# Refining a minibinder against the ribonuclease P protein component

The target is the ribonuclease P protein component from Nitrospirota.

Target sequence: MGCGEETPPCPMTPNTHRGDGIFLRSSRDIQIVKQHGRRMSTGLFNLLAYKMDDAPSRVGIIVGKRFGNAVRRNRAKRVFRELVRQLYPDLVAGRGLLVFPKRDALLQSREGLVQAWRTSLERLHLLRSRAC

Starting binder: PRYFFKKAKASSEREIYEEMRNFIDEVIRYLEENGLSEKYRLESLFMSIFEEQDEARLQLIYSDGEDEIFFNLMIEEEEEE

Co-folded model of the target and the binder:
């Protein structure tokens, strides 16, 4: 897949979902992404991405017991939901994503965490091309 | 692509390493027994141990340039009796 002229002849389907419709919550769908997704790790989170057919992308946030107590886990979920919402309009369609926060993510500035998220999506070719 | 998935349990660091070693041997054997070892090469390796996660994982992705084979191992913590 080359990116010389940037956009392929057939445009990808835009993501149009808002609110809770952008999050992956089904246990079945989560298991599919866990089993088929391509993995990437950063110092702030682990990420899985699975290419699906022409459907809106959805992002699941997985915070296990080893992360911390319920207060810390709920804070992690809230922080990452806001993070996901912020960049969702730029996310390509047709993907299932899972993000697994690490504790260090909660120590980052919002700007730093956003940049890490954006960089990860760029490395996986998950961001839409922008007209400039 | 083809997908292979294995679950295991471990109660110690040594057992985790043994499960990962055994899984790698199984992957190599599979590729050899199916005549894939000359064309397919390891493209990606991802490993995580329990860290802040409830499971340890090993993922190997092999490719021949056109197709991919995903090998996934998931290791859960064994409950003490």
């Amino acid at each position: 897949m080359g990116c010389g002229e940037e956009t392929p002849p057939c445009p990808m389907t835009p993501n149009t979902h808002r609110g809770d419709g952008i999050f992956l919550r089904s246990s079945r769908d989560i298991q599919i992404v866990k089993q088929h997704g391509r993995r990437m790790s950063t110092g702030l989170f682990n990420l899985l991405a699975y290419k699906m057919d022409d459907a809106p992308s959805r992002v699941g946030i997985i915070v296990g017991k080893r992360f911390g107590n319920a207060v810390r886990r709920n804070r992690a979920k809230r922080v990452f939901r806001e993070l996901v919402r912020q960049l969702y309009p730029d996310l390509v369609a047709g993907r299932g994503l899972l993000v697994f926060p690490k504790r260090d993510a909660l120590l980052q500035s919002r700007e730093g965490l956003v940049q890490a998220w954006r960089t990860s999506l760029e490395r996986l070719h998950l961001l839409r091309s922008r007209a400039c | 692509p083809r997908y292979f998935f294995k679950k295991a349990k471990a109660s110690s660091e040594r057992e985790i390493y043994e499960e990962m070693r055994n899984f790698i041997d199984e992957v190599i054997r599979y590729l050899e027994e199916n005549g894939l070892s000359e064309k397919y090469r390891l493209e990606s390796l991802f490993m995580s141990i329990f860290e802040e996660q409830d499971e340890a994982r090993l993922q190997l992705i092999y490719s021949d340039g056109e197709d991919e084979i995903f090998f996934n191992l998931m290791i859960e913590e064994e409950e003490e009796e």

Every structure and binding outcome here is a prediction, and none has been measured.

## The binder's loop and neighboring strands

Problem 1. Binder Phe50 rests on target Arg66, and binder Glu52 contacts target Lys102 and forms a salt bridge with Arg103. The binder's Arg57 and Gln59 hydrogen-bond to the target backbone. What do F50E, E52Q, R57Y and Q59H do together?

Solution. Computed binding goes down, and the starting design remains the current lead. No reliable complex is predicted, so contacts cannot identify the responsible mutation.

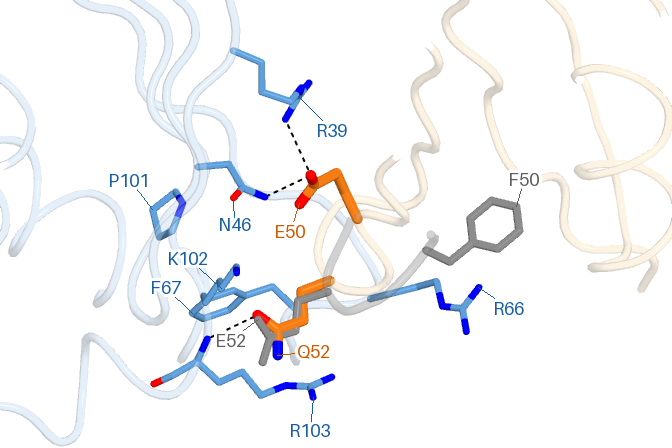
E52Q and F50E near target Arg66, Lys102 and Arg103, with old side chains gray, new ones orange and target residues blue. Here and below, any dashes link polar atoms that lie close in one sampled model; the discussion ignores those that don't recur across predictions.

Problem 2. Binder Glu52 and Glu68 form salt bridges with target Arg103 and Arg38, respectively. How does a candidate with E52R and E68D fare?

Solution. It is a poorer predicted binder, with an uncertain placement. Arg52 could be repelled by the target's positive charges, and the shorter Asp68 might not reach its partner.

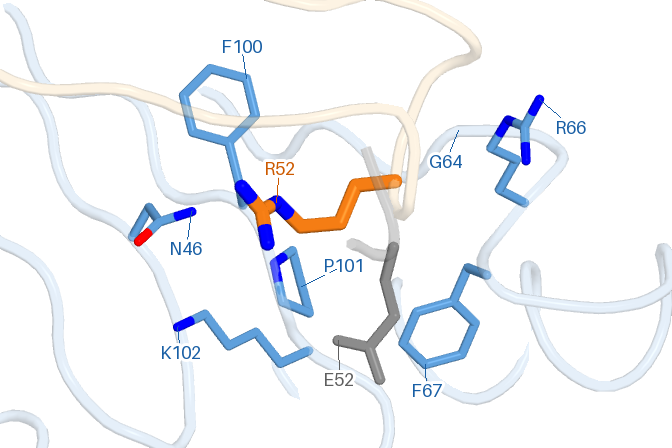
E52R near target Arg66, Phe67 and Lys102.

Problem 3. Binder Arg57 lies against target Lys34 and Arg39, while binder Gln59 hydrogen-bonds to the backbone of target Gly37 and Arg39. What follows from R57Q and Q59W?

Solution. Predicted affinity decreases, and no clear binding mode emerges. Bulky tryptophan may be unable to reproduce glutamine's hydrogen bonds, though neither mutation is tested alone.

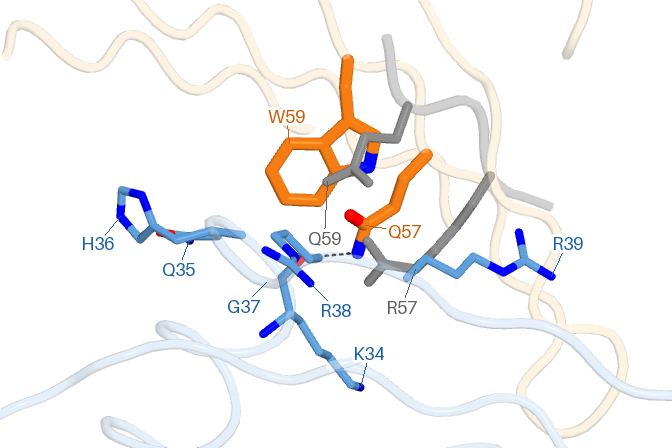
Q59W and R57Q beside target Lys34, Gly37 and Arg39.

Problem 4. Binder Glu52 engages target Lys102 and Arg103. Binder Gln53 touches target Phe100 and hydrogen-bonds through its backbone to target Arg66. What is the effect of E52D with Q53E?

Solution. Computed binding is about unchanged, and neither mutation is kept. Asp52 retains only the contact with target Lys102. Glu53 stays on target Phe100 and trades the Arg66 bond for a salt bridge to Arg39, so gains and losses may cancel.

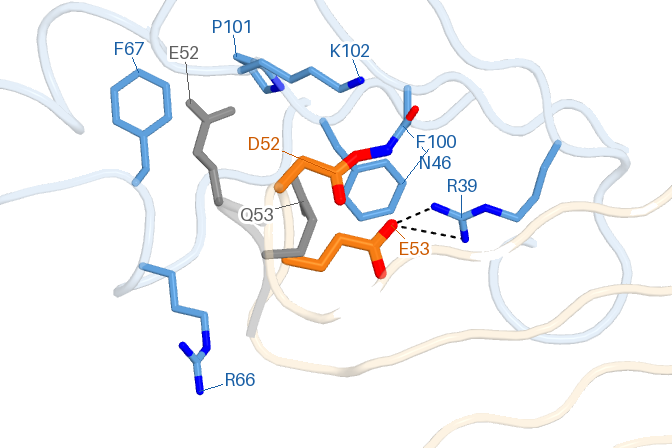
E52D and Q53E with target Arg39, Phe100 and Lys102.

Problem 5. Binder Arg57 hydrogen-bonds to the backbone of target Lys34 and lies against both Lys34 and Arg39. What does R57W alone do?

Solution. Predicted affinity increases greatly, and this candidate becomes the current lead. Trp57 still touches both target residues, although the Lys34 hydrogen bond disappears, as does the bond from binder Gln53 to target Arg66. The likely benefit is removing a positive charge from beside two others while keeping a broad surface for packing.

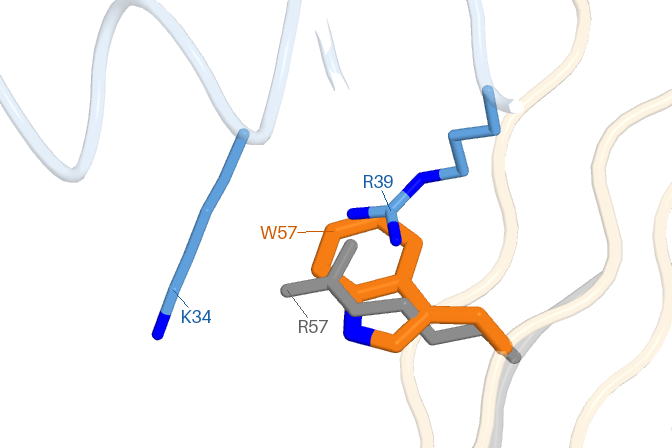
R57W beside target Lys34 and Arg39.

Problem 6. In the current lead, Glu52 engages target Lys102 and Arg103, and Gln53 rests on target Phe100. How do E52D and Q53H compare?

Solution. The pair is computed to be favorable and is carried forward. Asp52 keeps glutamate's interactions and adds a backbone-to-backbone hydrogen bond with target Phe67. His53 contacts target Phe100 and Lys102 and hydrogen-bonds to Asn46, while the backbones of binder Glu51 and His53 bond to target Arg66. The loop appears to seat more closely. Since Asp52 engaged less fully beside Glu53, its value may depend on its neighbors.

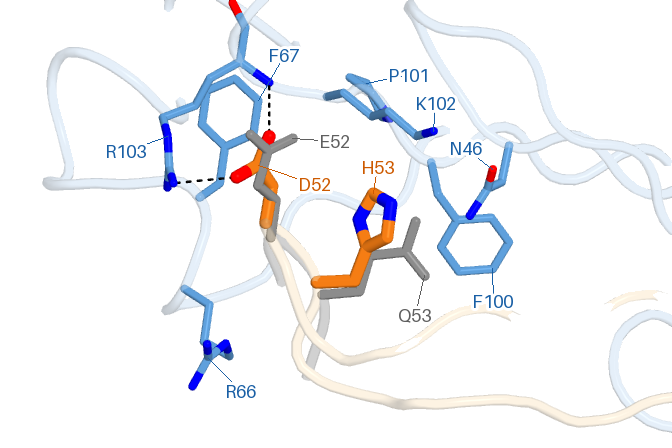
E52D and Q53H among target Asn46, Phe67, Phe100 and Arg103.

Problem 7. Binder Phe50 leans on target Arg66, and binder Asp52 bonds to target Phe67 and Arg103. What happens with F50Y and D52Y?

Solution. The candidate scores far below the current lead. Both tyrosines touch the target, but position 52 loses its salt bridge and hydrogen bonds, and the loop's backbone bonds to target Arg66 vanish. Aromatic packing seems a poor substitute for this polar network.

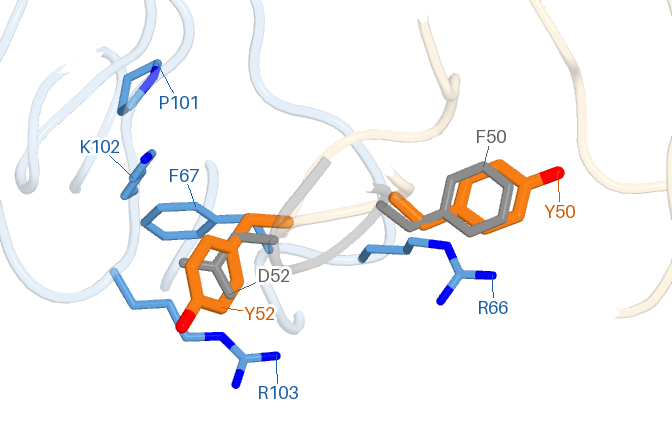
D52Y and F50Y near target Arg66, Phe67 and Arg103.

## Across the binder's sheet

Problem 8. Binder Tyr3 sits against target His36, while the binder's own Lys39 has no lasting target contact. What comes of Y3H and K39G?

Solution. Computed binding goes down. His3 still touches target His36 and Gly39 finds no steady partner, so the contacts leave the decline unexplained.

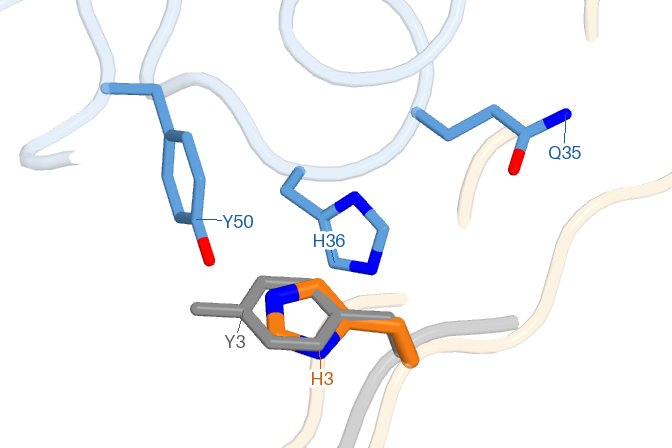
Y3H near target Gln35, His36 and Tyr50.

Problem 9. Binder Glu55 forms a salt bridge with target Lys34, and binder Ile61 lies along target Arg38. How do E55L and I61K fare?

Solution. This is a much poorer predicted binder, and it cannot be placed reliably. Leucine cannot form the salt bridge, and lysine would bring positive charge near target Arg38. Either could contribute.

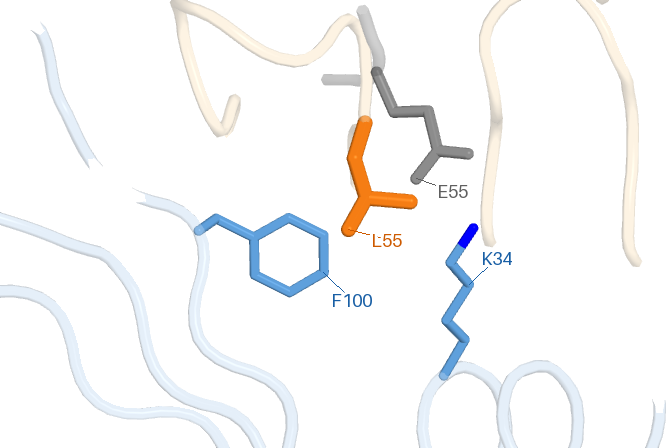
E55L with target Lys34 and Phe100.

## Polar contacts in the loop and sheet

Problem 10. Binder His53 contacts target Asn46, Arg66, Phe100 and Lys102. What does H53E change?

Solution. Predicted affinity decreases. Glu53 keeps these partners except target Lys102, and binder Glu51 loses its backbone bond to target Arg66. Even on this positively charged surface, the shape of histidine's ring may matter more than an added negative charge.

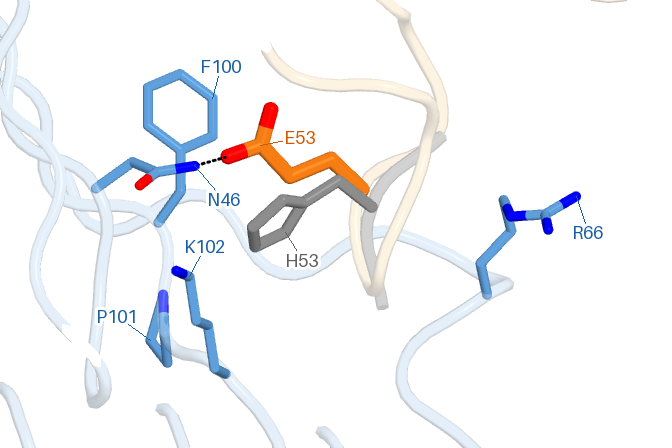
H53E among target Asn46, Phe100 and Lys102.

Problem 11. Binder Tyr3 touches target His36. Binder Asp54 nestles against target Gly64 and Lys65 and hydrogen-bonds to the backbone of Lys65 and Arg66. What results from Y3N and D54W?

Solution. The pair is computed to be strongly unfavorable, with no dependable complex. Tryptophan may crowd the backbone that aspartate bonds to, though losing the ring at binder position 3 could also matter.

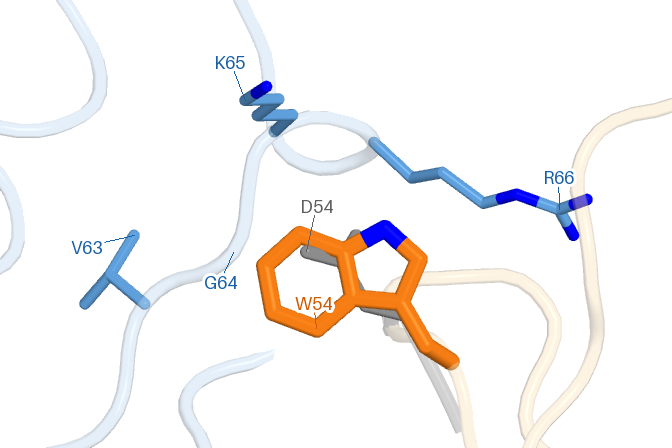
D54W beside target Gly64, Lys65 and Arg66.

Problem 12. The binder's Phe50 touches target Arg66, its Asp52 and Glu68 pair with target Arg103 and Arg38, and its Gln59 bonds to the target backbone. Where does a candidate with F50E, D52W, Q59W and E68M stand?

Solution. It scores far below the current lead, and its binding mode is unresolved. Removing both acids along with the glutamine plausibly costs too many polar interactions, but the effects cannot be separated.

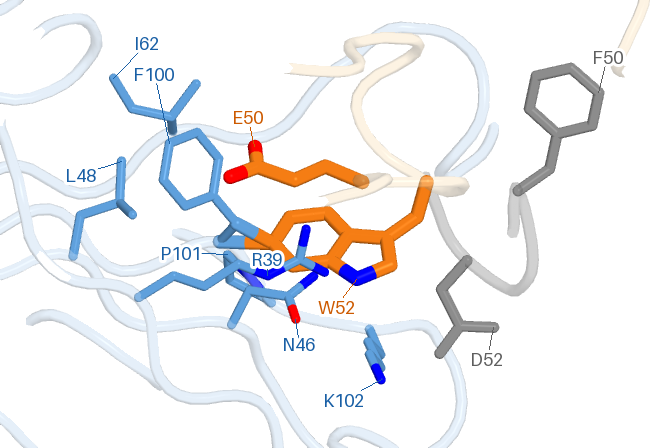
D52W and F50E near target Asn46, Phe100 and Lys102.

Problem 13. Binder Gln59 rests on target Arg39 and hydrogen-bonds to the backbone there and at Gly37. What does Q59E do?

Solution. Computed binding goes down sharply, leaving no trustworthy arrangement to inspect. Glutamate has nearly glutamine's shape, but its charged carboxylate cannot donate a hydrogen bond. The target backbone probably needs an amide that both donates and accepts, which would also fit the declines in candidates carrying His59 or Trp59.

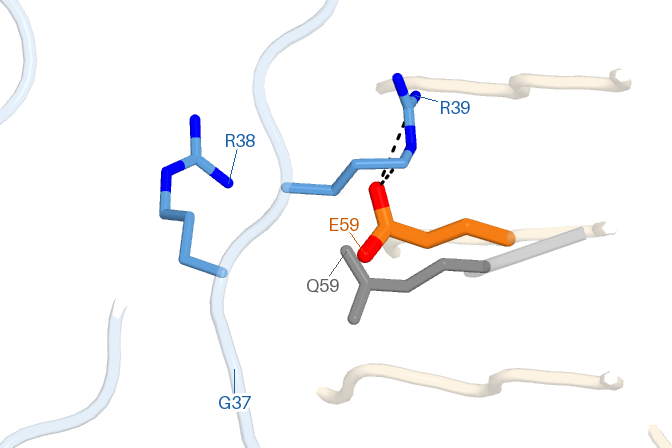
Q59E beside target Gly37, Arg38 and Arg39.

## Around target Arg66 and Phe100

Problem 14. Binder Phe50 touches target Arg66, with which binder Glu77 forms a salt bridge. Binder Asp52 bonds to target Phe67 and Arg103, and binder Phe70 covers target Arg38. What do F50V, D52L, F70I and E77I produce?

Solution. Predicted affinity decreases greatly, and the binder shifts. Val50 moves to target Asn46 and Phe100, Leu52 makes only packing contacts, Ile70 just grazes target Arg38, and Ile77 has no steady partner. New links from binder Ser48 to target Asn46 and from binder Asp54 to target Arg66 apparently cannot offset the losses, which include the loop's backbone bonds to Arg66.

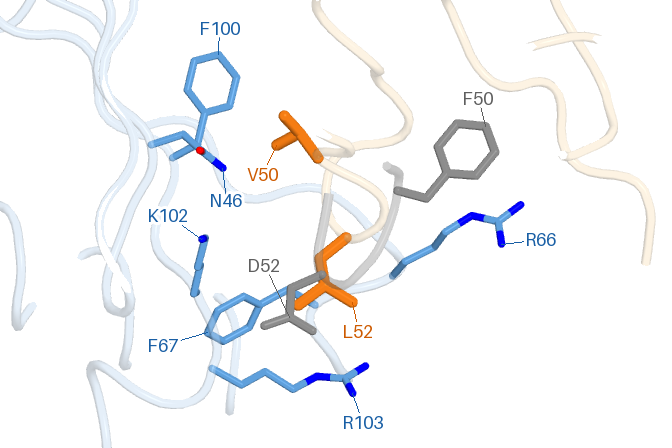
D52L and F50V near target Asn46, Arg66, Phe100 and Arg103.

Problem 15. Binder Phe50 lays its ring against target Arg66. How does F50L compare?

Solution. It scores about level with the current lead, and Phe50 stays. Leucine makes the same contact, suggesting that an aromatic ring is not essential here.

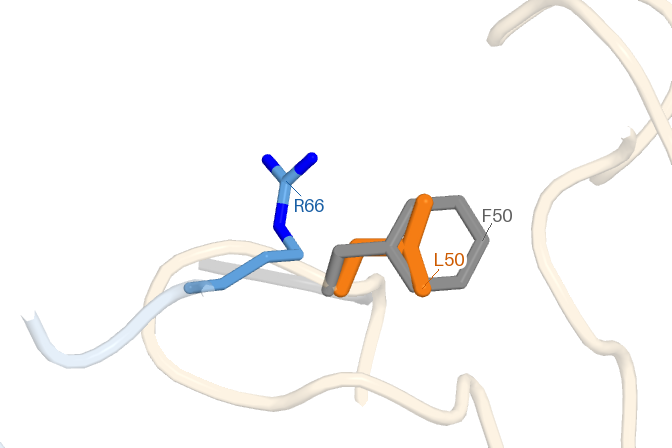
F50L beside target Arg66.

Problem 16. Binder His53 hydrogen-bonds to target Asn46 and lies against Phe100 and Lys102. What is the effect of H53S?

Solution. The mutation is computed to be unfavorable. Ser53 keeps only its backbone bond to target Arg66, while binder Glu51 trades its bond to Arg66 for one to target Asn46. Serine is probably too small to replace the ring's packing.

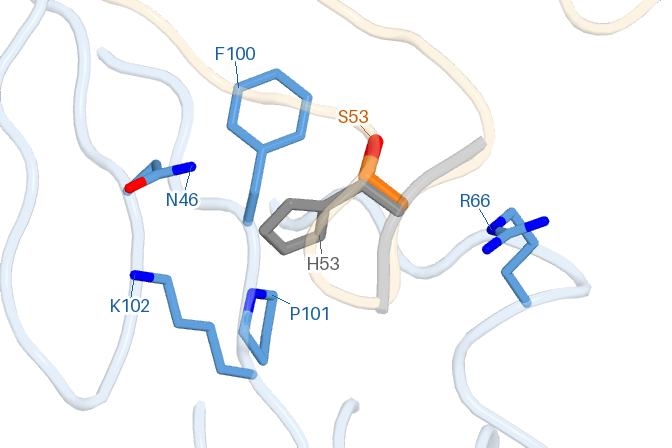
H53S with target Asn46, Arg66 and Phe100.

Problem 17. Binder Phe50 and Ile61 rest on target Arg66 and Arg38, respectively. What happens with F50V and I61K?

Solution. Computed binding goes down steeply, and no convincing complex forms. Both candidates containing I61K behave this way, which suggests repulsion from target Arg38, although neither isolates that mutation.

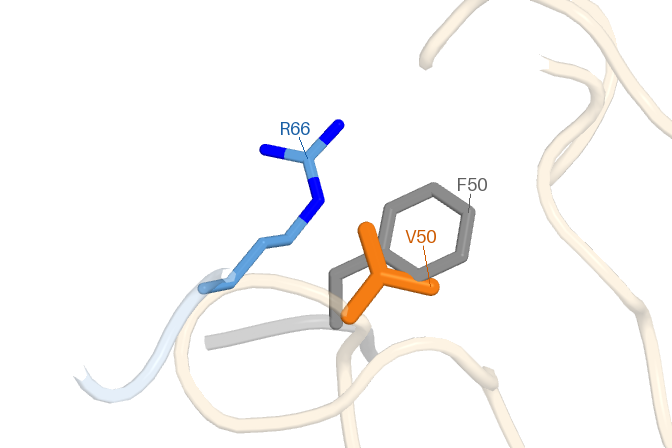
F50V beside target Arg66.

## The strands facing target Lys34 and Ser41

Problem 18. Binder Ser48 only brushes target Asn46, and binder Trp57 lies against target Lys34 and Arg39. The binder's Met74 has no steady target contact, and its Glu77 pairs with target Arg66. What do S48E, W57H, M74L and E77I do together?

Solution. The candidate is a better predicted binder and becomes the current lead. Glu48 hydrogen-bonds to target Ser41 and His57 to target Arg39, while Leu74 meets target Lys34 and Ile77 rests on target Arg66. Binder Tyr3 reaches target Tyr50, and binder Phe50 moves to target Asn46 and Phe100 as the loop gives up its backbone bonds to Arg66. His57 and Leu74 may share tryptophan's former role, but no single mutation can take the credit.

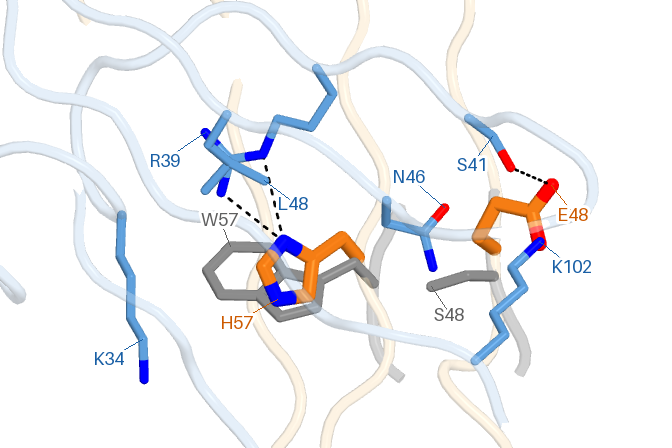
W57H and S48E near target Lys34, Arg39 and Ser41.

## The whole interface

Candidate 18 is the best overall, with predicted binding far above that of the starting design. It carries S48E, E52D, Q53H, R57H, M74L and E77I.

Final binder: PRYFFKKAKASSEREIYEEMRNFIDEVIRYLEENGLSEKYRLESLFMEIFEDHDEAHLQLIYSDGEDEIFFNLLIEIEEEE

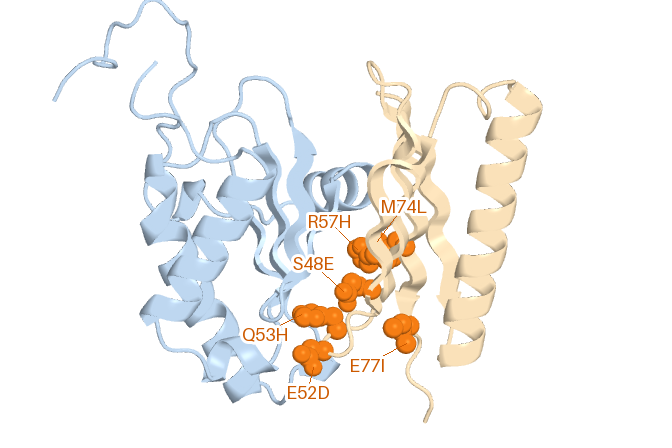
The final complex, with the target pale blue, the binder pale orange and side chains that differ from the start as orange spheres.

Along the target's Lys34 to Ser41 stretch, the predictions favor a binder sheet that combines packing, backbone hydrogen bonds and well-placed acids. The clearest preferences are for glutamine at binder position 59 and an uncharged ring at 57: tryptophan, or typically neutral histidine in the final combination. Target Arg38 is met by binder Ile61, Phe70 and Glu68, and target Lys34 by binder Glu55 and Leu74. The binder's Tyr3, Phe5 and Phe46 add aromatic packing, and its Glu48 and Asn72 add hydrogen bonds, though none of these is tested alone.

In the binder's loop, the predictions favor an acid at 52 facing target Arg103, histidine at 53 against target Phe100, and a sizeable hydrophobic residue at 50. They argue against positive charge at 57, and probably at 52 and 61. Candidates with bulky hydrophobic replacements for Asp52 or Asp54 also have much lower predicted affinity. Added negative charge is no general remedy on this basic target, since glutamate at either 53 or 59 lowers computed binding.